Student: The target is an HTH merR-type domain-containing protein from Bacillales.

Target sequence: MESKVMSIGVVCELTGLTERQIRYYEERKLIFPERTKGGNRRYSFEDVKIIQEIHQKMQEGFNTFELKELNKTKKQRCTPIFR

Starting antibody Fv: VH: QVQLVQSGAEVKKPGASVKVSCKASGYDFMDGGIHWVRQAPGQGLEWMGRINPLDNMIKYAPRLQDRVTMTRDTSTSTVYMELSSLRSEDTAVYYCARSGDMDNVYWGQGTTVTVSS VL: DVVMTQSPLSLPVTLGQPASISCKSSQSLLTSDGISPLNWFQQRPGQSPRRLIYWTSNRVSGVPDRFSGSGSGTDFTLKISRVEAEDVGVYYCMQSGPDSDTFGQGTRLEIK

Predicted structure:
């Protein structure tokens, strides 16, 4: 598990996305940044990879609901959690 | 409830342009792409393109890409489709459609565009 | 360009009998996520289209269970187990792609 040390501004530079897009992905519960005591968001390199994948899927026409459905399908195939 | 309300019927001459609006309500406008699909009288469905309101990402059908322009206005939750250099074969019903729910596609009521000399 | 080819283009069916519509793509629709984004739409006379099936086999809420979708790769099928009078209309398959979407030509279902 990587440390979450990057600010949202660094993530914007690395991904080329706007803060609005990145905050939207959090609002839709696709990413889960950590918060400092001051409430500032912190991200890891793994979070950057996830954000880039989300953006690529949305360019392909997936909406946030479909991305969540894809995650459920992957979990079921790899780890049958539901009985 | 999700609604897509389109602008009214248009009659145009060949060579003109038409701009059809599609106003969305009842959901988060930023969630999901808006597609444009047309249907000529007695013909099948033709996909024209999609626009993602979140980041303004647009994809056009290759056959139409030199004549179609899609835009969005986030302040009014409205998307627009403009088709230029109209020909008689562009006579059709033009639909906007949204897919942002689990499994449903919501369609506008359609806008009839008639191109006649 | 992904070309979607439907057969038959006209499908007369006796009430209560099954119906089957084929849709073939010019290239595989299977994504790296293991799904095939193939949709089926129904258009009743004088109405806008409605989606019946998404991702090959997932039935849209409110669609009767007599409708089912199947297939993989390039070959897809919509089945109606027992045709009812309200099923009259035109059926379209559509692939959802990263650069464009493509409809098939449509299959007109009629009661004979």
């Amino acid at each position: 598990m990587e440390s979450k040390v990057m600010s949202i501004g660094v993530v914007c530079e690395l991904t080329g996305l706007t803060e609005r897009q990145i905050r939207y992905y959090e609002e839709r519960k696709l990413i889960f940044p950590e918060r400092t005591k001051g409430g500032n968001r912190r991200y890891s390199f793994e979070d950057v990879k996830i954000i880039q994948e989300i953006h690529q899927k949305m360019q392909e026409g997936f909406n946030t609901f479909e991305l969540k459905e894809l995650n459920k399908t992957k979990k079921q195939r790899c780890t049958p959690i539901f009985r | 409830q999700v609604q897509l309300v389109q602008s009214g019927a248009e009659v145009k001459k060949p060579g003109a342009s038409v701009k059809v609006s599609c106003k969305a309500s009842g959901y988060d406008f930023m969630d999901g792409g808006i597609h444009w699909v047309r249907q000529a009288p007695g013909q099948g469905l033709e996909w024209m393109g999609r626009i993602n309101p979140l980041d303004n990402m647009i994809k056009y059908a290759p056959r139409l890409q030199d004549r179609v322009t899609m835009t969005r206005d986030t302040s009014t939750s409205t998307v627009y489709m403009e088709l230029s250099s109209l020909r008689s074969e562009d006579t059709a019903v033009y639909y906007c459609a949204r897919s942002g729910d689990m499994d449903n596609v919501y369609w506008g009521q359609g806008t009839t565009v008639t191109v006649s000399s | 360009d992904v070309v979607m080819t439907q057969s038959p283009l006209s499908l007369p069916v006796t009430l209560g009998q099954p119906a089957s519509i084929s849709c073939k793509s010019s290239q595989s629709l299977l994504t790296s996520d293991g799904i095939s984004p193939l949709n089926w739409f129904q258009q009743r006379p004088g109405q806008s289209p409605r989606r019946l099936i998404y991702w090959t086999s997932n039935r849209v809420s409110g669609v009767p269970d007599r409708f089912s979708g199947s297939g993989s790769g390039t070959d897809f099928t919509l089945k109606i187990s027992r045709v009812e009078a309200e099923d009259v209309g035109v059926y379209y398959c559509m692939q959802s792609g990263p650069d464009s979407d493509t409809f098939g030509q449509g299959t007109r279902l009629e009661i004979k």

Every structure and outcome here is a computer prediction, unconfirmed by experiment.

Numbering sequentially along each chain, the first step changes VL aspartate 33 to leucine. What happens?

Tutor: It is expected to hurt, so the start remains the current lead. In CDR-L1, the aspartate forms salt bridges with target Lys57 and Lys74 and rests against Leu70. Leucine cannot pair with those charges, which may explain the loss, although the variant's pose is too uncertain to tell.

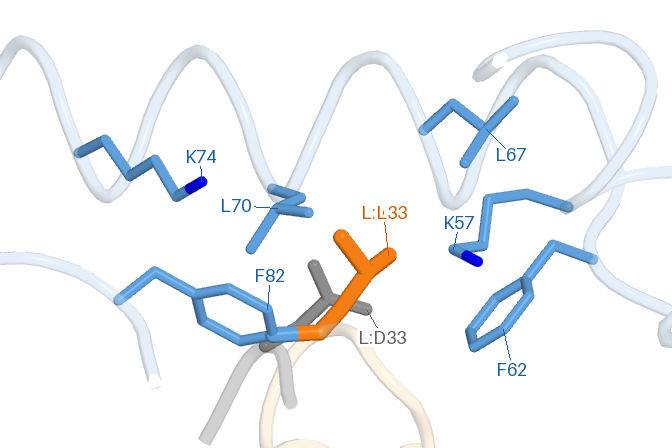
VL aspartate 33 to leucine near target Lys57, Leu70 and Lys74, with the old side chain gray, the new one orange and target residues blue. The close-ups each come from a single predicted structure, whose polar contacts are dashed; the text goes by what most predictions agree on, which may be fewer bonds.

Student: What about VH glycine 33 to tryptophan?

Tutor: This variant is predicted to bind far more tightly and becomes the current lead. The CDR-H1 glycine has no stable contact, whereas tryptophan lies against target Gly61 and hydrogen-bonds to the backbone of Gly61 and Phe62. A target glycine leaves its backbone accessible, and the large ring probably fills empty space beside it.

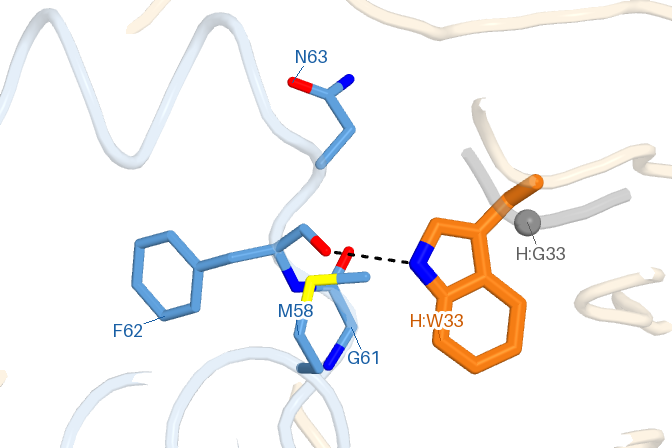
VH glycine 33 to tryptophan, with target Met58, Gly61, Phe62 and Asn63.

Student: And VH aspartate 28 to asparagine?

Tutor: Predicted binding stays about level, so the aspartate is kept. This CDR-H1 mutation removes a negative charge near target Glu27, which the asparagine only grazes, and VH Asp101 gains a salt bridge to target Arg28. Any repulsion from Glu27 seems to cost little.

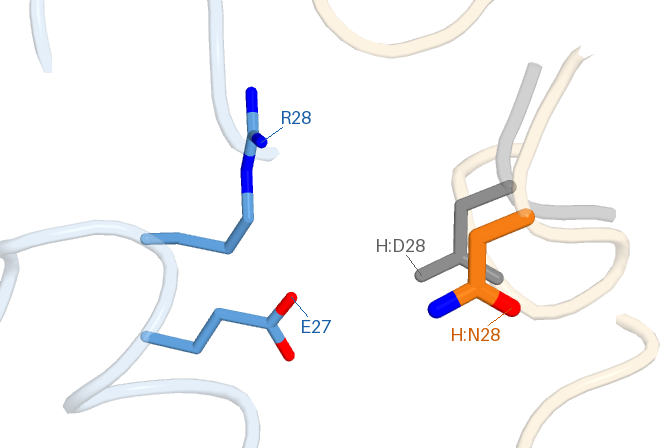
VH aspartate 28 to asparagine, with target Glu27 and Arg28.

Student: How does VH aspartate 101 to isoleucine fare together with VL tryptophan 55 to tyrosine?

Tutor: The pair is expected to make little difference, and neither is kept. The pose shifts. In CDR-H3, the aspartate only brushes the target, while isoleucine meets target Gly61 and Phe62 and hydrogen-bonds to Glu66 through its own backbone. In CDR-L2, tryptophan covers target Phe62, Glu66, Glu69 and Leu70, but tyrosine retains only Phe62. Gains and losses may cancel, though this step cannot separate them.

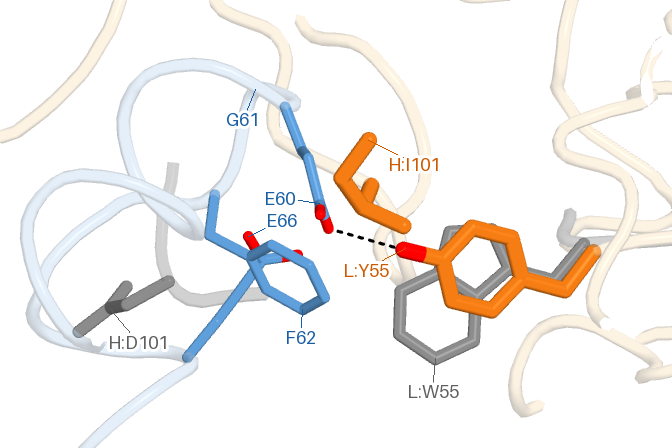
VL tryptophan 55 to tyrosine and VH aspartate 101 to isoleucine near target Gly61, Phe62 and Glu66, with the old binder overlaid on the new pose.

Student: What of VH serine 99 to glutamine with VL serine 32 to valine?

Tutor: The prediction hardly moves, and both serines stay. Before and after, the VH position in CDR-H3 only skims target Asn63, and the VL position in CDR-L1 only skims target Lys57. Neither larger side chain finds a real partner.

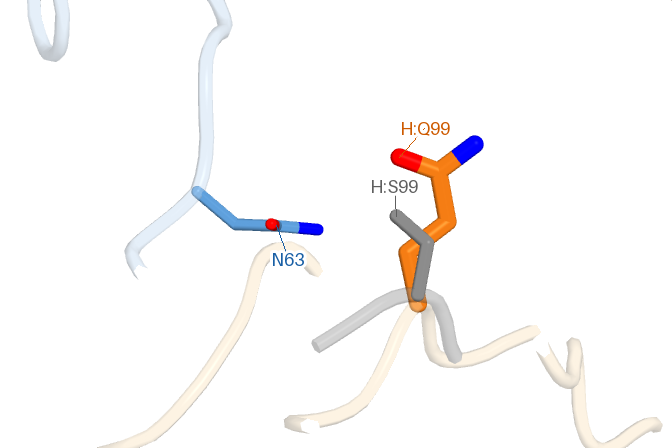
VH serine 99 to glutamine, with target Asn63.

Student: And VH aspartate 103 to glutamate?

Tutor: It is predicted to bind about as tightly and is set aside. Either acid in this CDR-H3 position leans on target Phe65, so the extra length apparently adds little. Contacts come and go elsewhere without a net effect.

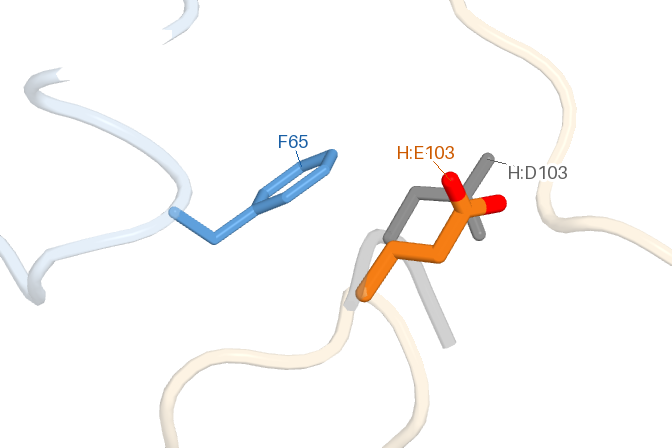
VH aspartate 103 to glutamate, with target Phe65.

Student: What does VH aspartate 55 to leucine do?

Tutor: It is expected neither to help nor to hurt, so the current lead stands. The CDR-H2 aspartate scarcely reaches target Gln21, while leucine settles against Gln21 and Met58. That modest gain may be offset elsewhere, as VH Asp31 loses its hydrogen bond to target Thr64 and VL Trp55 loses contact with target Phe62.

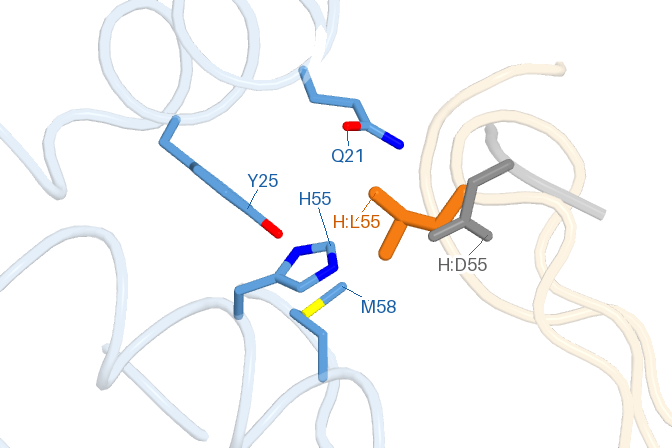
VH aspartate 55 to leucine, with target Gln21, Tyr25, His55 and Met58.

Student: How about VL tyrosine 54 to isoleucine?

Tutor: That variant is predicted to bind far more weakly and is dropped. Although it is a framework residue, the tyrosine sits against target Phe65. A shorter, branched side chain probably cannot replace that contact between aromatic rings, but there is no reliable pose for isoleucine to confirm it.

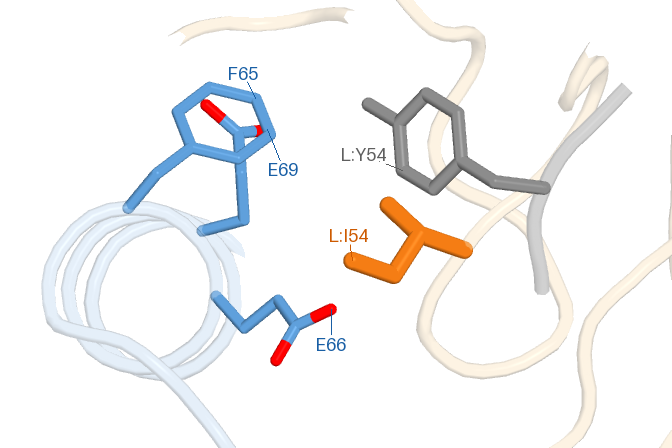
VL tyrosine 54 to isoleucine, with target Phe65, Glu66 and Glu69.

Student: And VH arginine 50 to tyrosine?

Tutor: It is expected to hurt badly, so arginine stays. In the current lead, this CDR-H2 residue only grazes target Glu60 and Gly61, and the variant cannot be placed with confidence. The contacts do not explain so large a loss. The positive charge near Glu60 may matter, or tyrosine may crowd its neighbors.

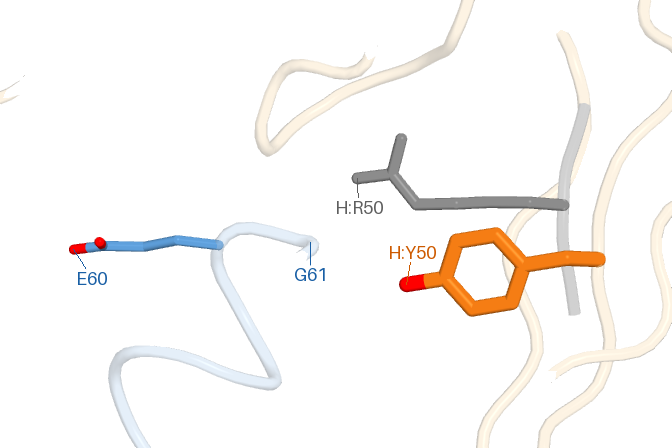
VH arginine 50 to tyrosine, with target Glu60 and Gly61.

Student: What comes of VH methionine 102 to tyrosine?

Tutor: No real change is predicted, and the mutation is not adopted. Both side chains at this CDR-H3 position make only glancing contact with target Phe65, so simply placing an aromatic ring near another does not ensure packing.

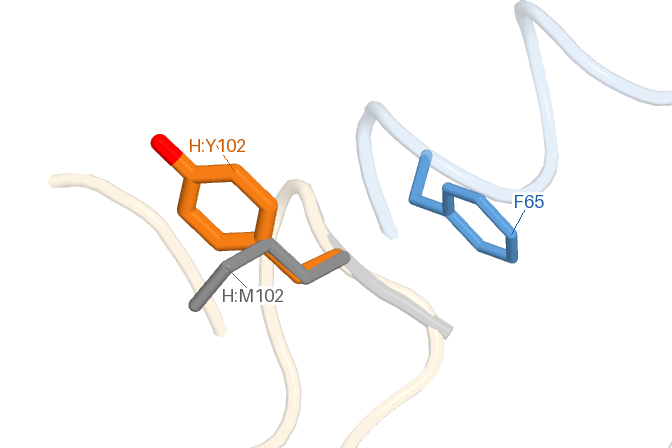
VH methionine 102 to tyrosine, with target Phe65.

Student: What about VL tryptophan 55 to tyrosine on its own?

Tutor: Much weaker binding is predicted, so tryptophan remains. The smaller ring keeps target Phe62 and Glu66 but gives up Glu69 and Leu70, and VL Ile35 also loses target Phe62. New salt bridges elsewhere do not make up the difference. Tryptophan's breadth seems important in this pose, which suggests that VH Ile101 and the shifted pose compensate in the earlier pair.

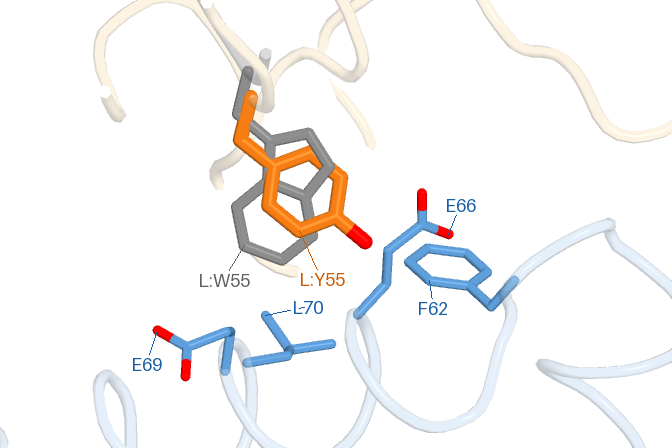
VL tryptophan 55 to tyrosine, with target Phe62, Glu66, Glu69 and Leu70.

Student: And VL isoleucine 35 to glutamine?

Tutor: This step is expected to hurt and is not kept. The CDR-L1 isoleucine nestles against target Phe62, whereas glutamine only brushes target Leu70 and Thr73. A polar amide is probably a poorer partner for that hydrophobic ring.

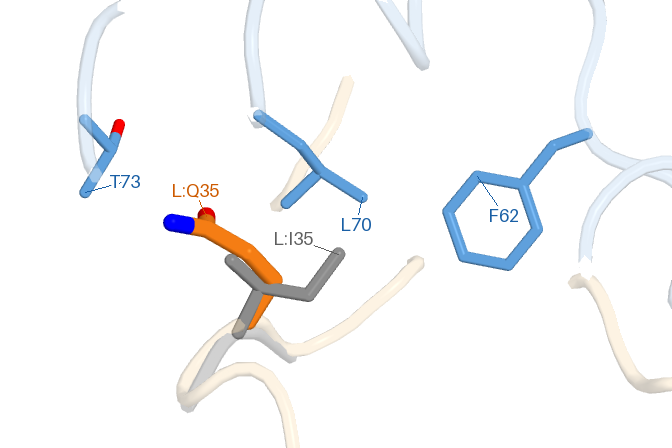
VL isoleucine 35 to glutamine, with target Phe62, Leu70 and Thr73.

Student: How does VH aspartate 55 to phenylalanine fare?

Tutor: It is expected to help and joins VH Trp33 in the current lead. Where aspartate hardly reaches the target, phenylalanine fits among target Gln21, Tyr24, Tyr25, His55 and Met58. The same contacts are lost elsewhere as with leucine, but leucine does not engage the target's rings here. Hydrophobicity alone therefore seems insufficient, and the reach of a flat aromatic ring likely makes the difference.

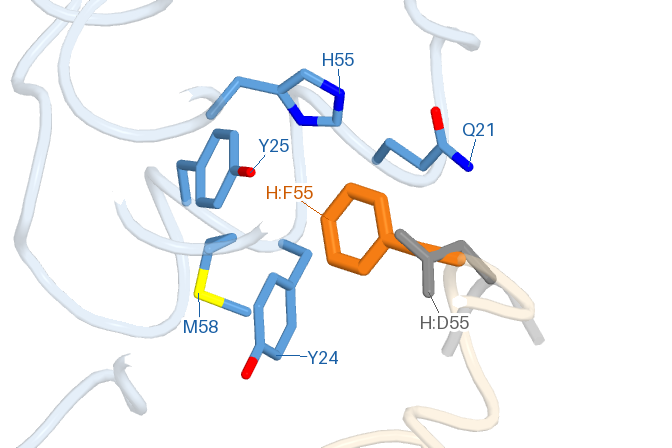
VH aspartate 55 to phenylalanine, with target Gln21, Tyr24, Tyr25, His55 and Met58.

Student: What about VH methionine 102 to glutamate together with VL proline 37 to arginine?

Tutor: The pair is predicted to bind more tightly, and both enter the current lead. The CDR-L1 proline has no lasting contact, but arginine forms a salt bridge with target Glu66, lies along Phe62 and hydrogen-bonds to the Gly61 backbone. The VH glutamate, like the methionine, only skims the target. Meanwhile, target Arg28 trades a salt bridge with VH Asp28 for one with VH Asp101. The new direct contacts are mainly the arginine's, but neither mutation appears alone, so the credit belongs to the pair.

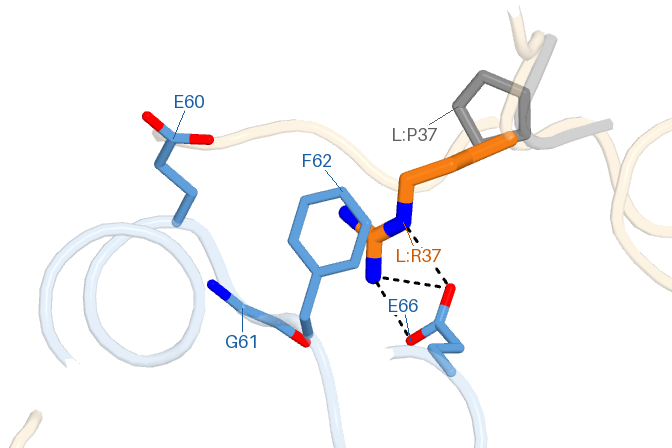
VL proline 37 to arginine, with target Glu60, Gly61, Phe62 and Glu66.

Student: And VH serine 99 to arginine?

Tutor: Predicted binding is essentially unchanged, so serine stays. Its hydrogen bond to target Asn63 gives way to one with the Gly61 backbone and a salt bridge with Glu66. VL Arg37 already engages both of those target residues, so another arginine may be redundant.

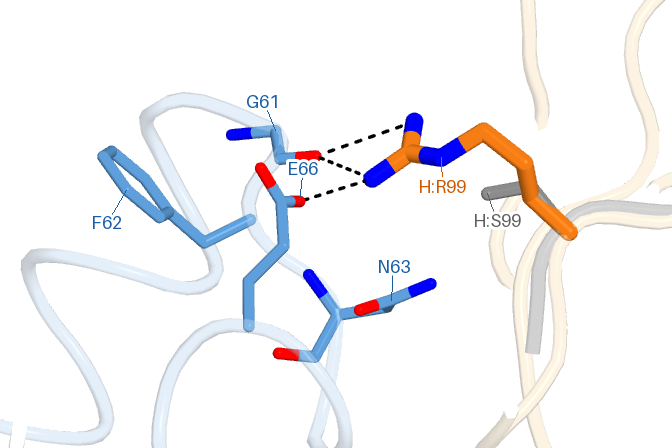
VH serine 99 to arginine, with target Gly61, Phe62, Asn63 and Glu66.

Student: What does VL glycine 34 to tyrosine do?

Tutor: It is expected to be neutral and is left out. This CDR-L1 glycine has no consistent contact, and tyrosine only just reaches target Arg77. Added bulk seems to offer little without a surface to settle on.

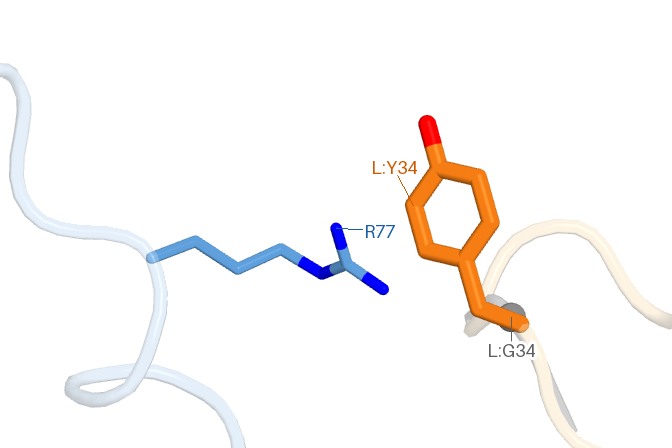
VL glycine 34 to tyrosine, with target Arg77.

Student: Which design is best overall?

Tutor: It is the one carrying VH Trp33, VH Phe55, VH Glu102 and VL Arg37. It is predicted to bind far more tightly than the start, with a confidently modelled interface.

Final design: VH: QVQLVQSGAEVKKPGASVKVSCKASGYDFMDGWIHWVRQAPGQGLEWMGRINPLFNMIKYAPRLQDRVTMTRDTSTSTVYMELSSLRSEDTAVYYCARSGDEDNVYWGQGTTVTVSS VL: DVVMTQSPLSLPVTLGQPASISCKSSQSLLTSDGISRLNWFQQRPGQSPRRLIYWTSNRVSGVPDRFSGSGSGTDFTLKISRVEAEDVGVYYCMQSGPDSDTFGQGTRLEIK

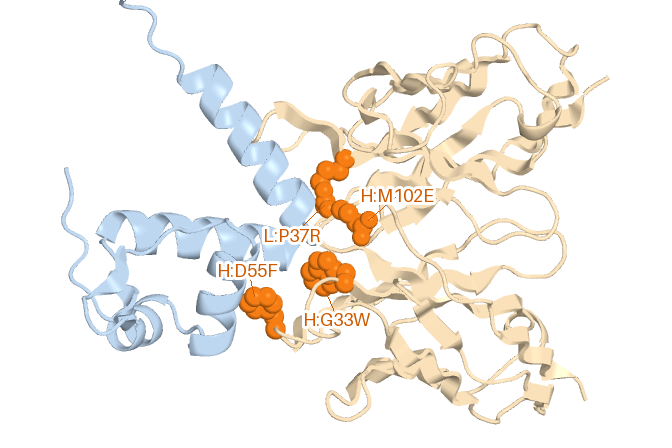
The whole final complex, with the target pale blue, the binder pale orange and side chains that differ from the start as orange spheres.

Student: So what does this target want from a binder?

Tutor: The predictions favor aromatic rings where they have a surface to cover. VH Trp33 meets the target's Gly61 to Asn63 loop, and VH Phe55 fills the helical patch around target Tyr24, Tyr25, His55 and Met58. VL Tyr54 rests on target Phe65, while VL Trp55 spans target Glu66, Glu69 and Leu70.

Around those rings, they favor complementary charges: an acid at VL 33 for target Lys57, and VL Arg37 facing target Glu66, supported only in combination with VH Glu102. VH Asp31 and VH Asp101 also pair with target Arg28 in the final model. Keep arginine at VH 50 and a hydrophobic side chain at VL 35.

The predictions argue against shrinking the VL aromatics or making VL 33 hydrophobic. They show little return from extra bulk at marginal positions such as VH 102 and VL 34, or from a further arginine aimed at target Glu66.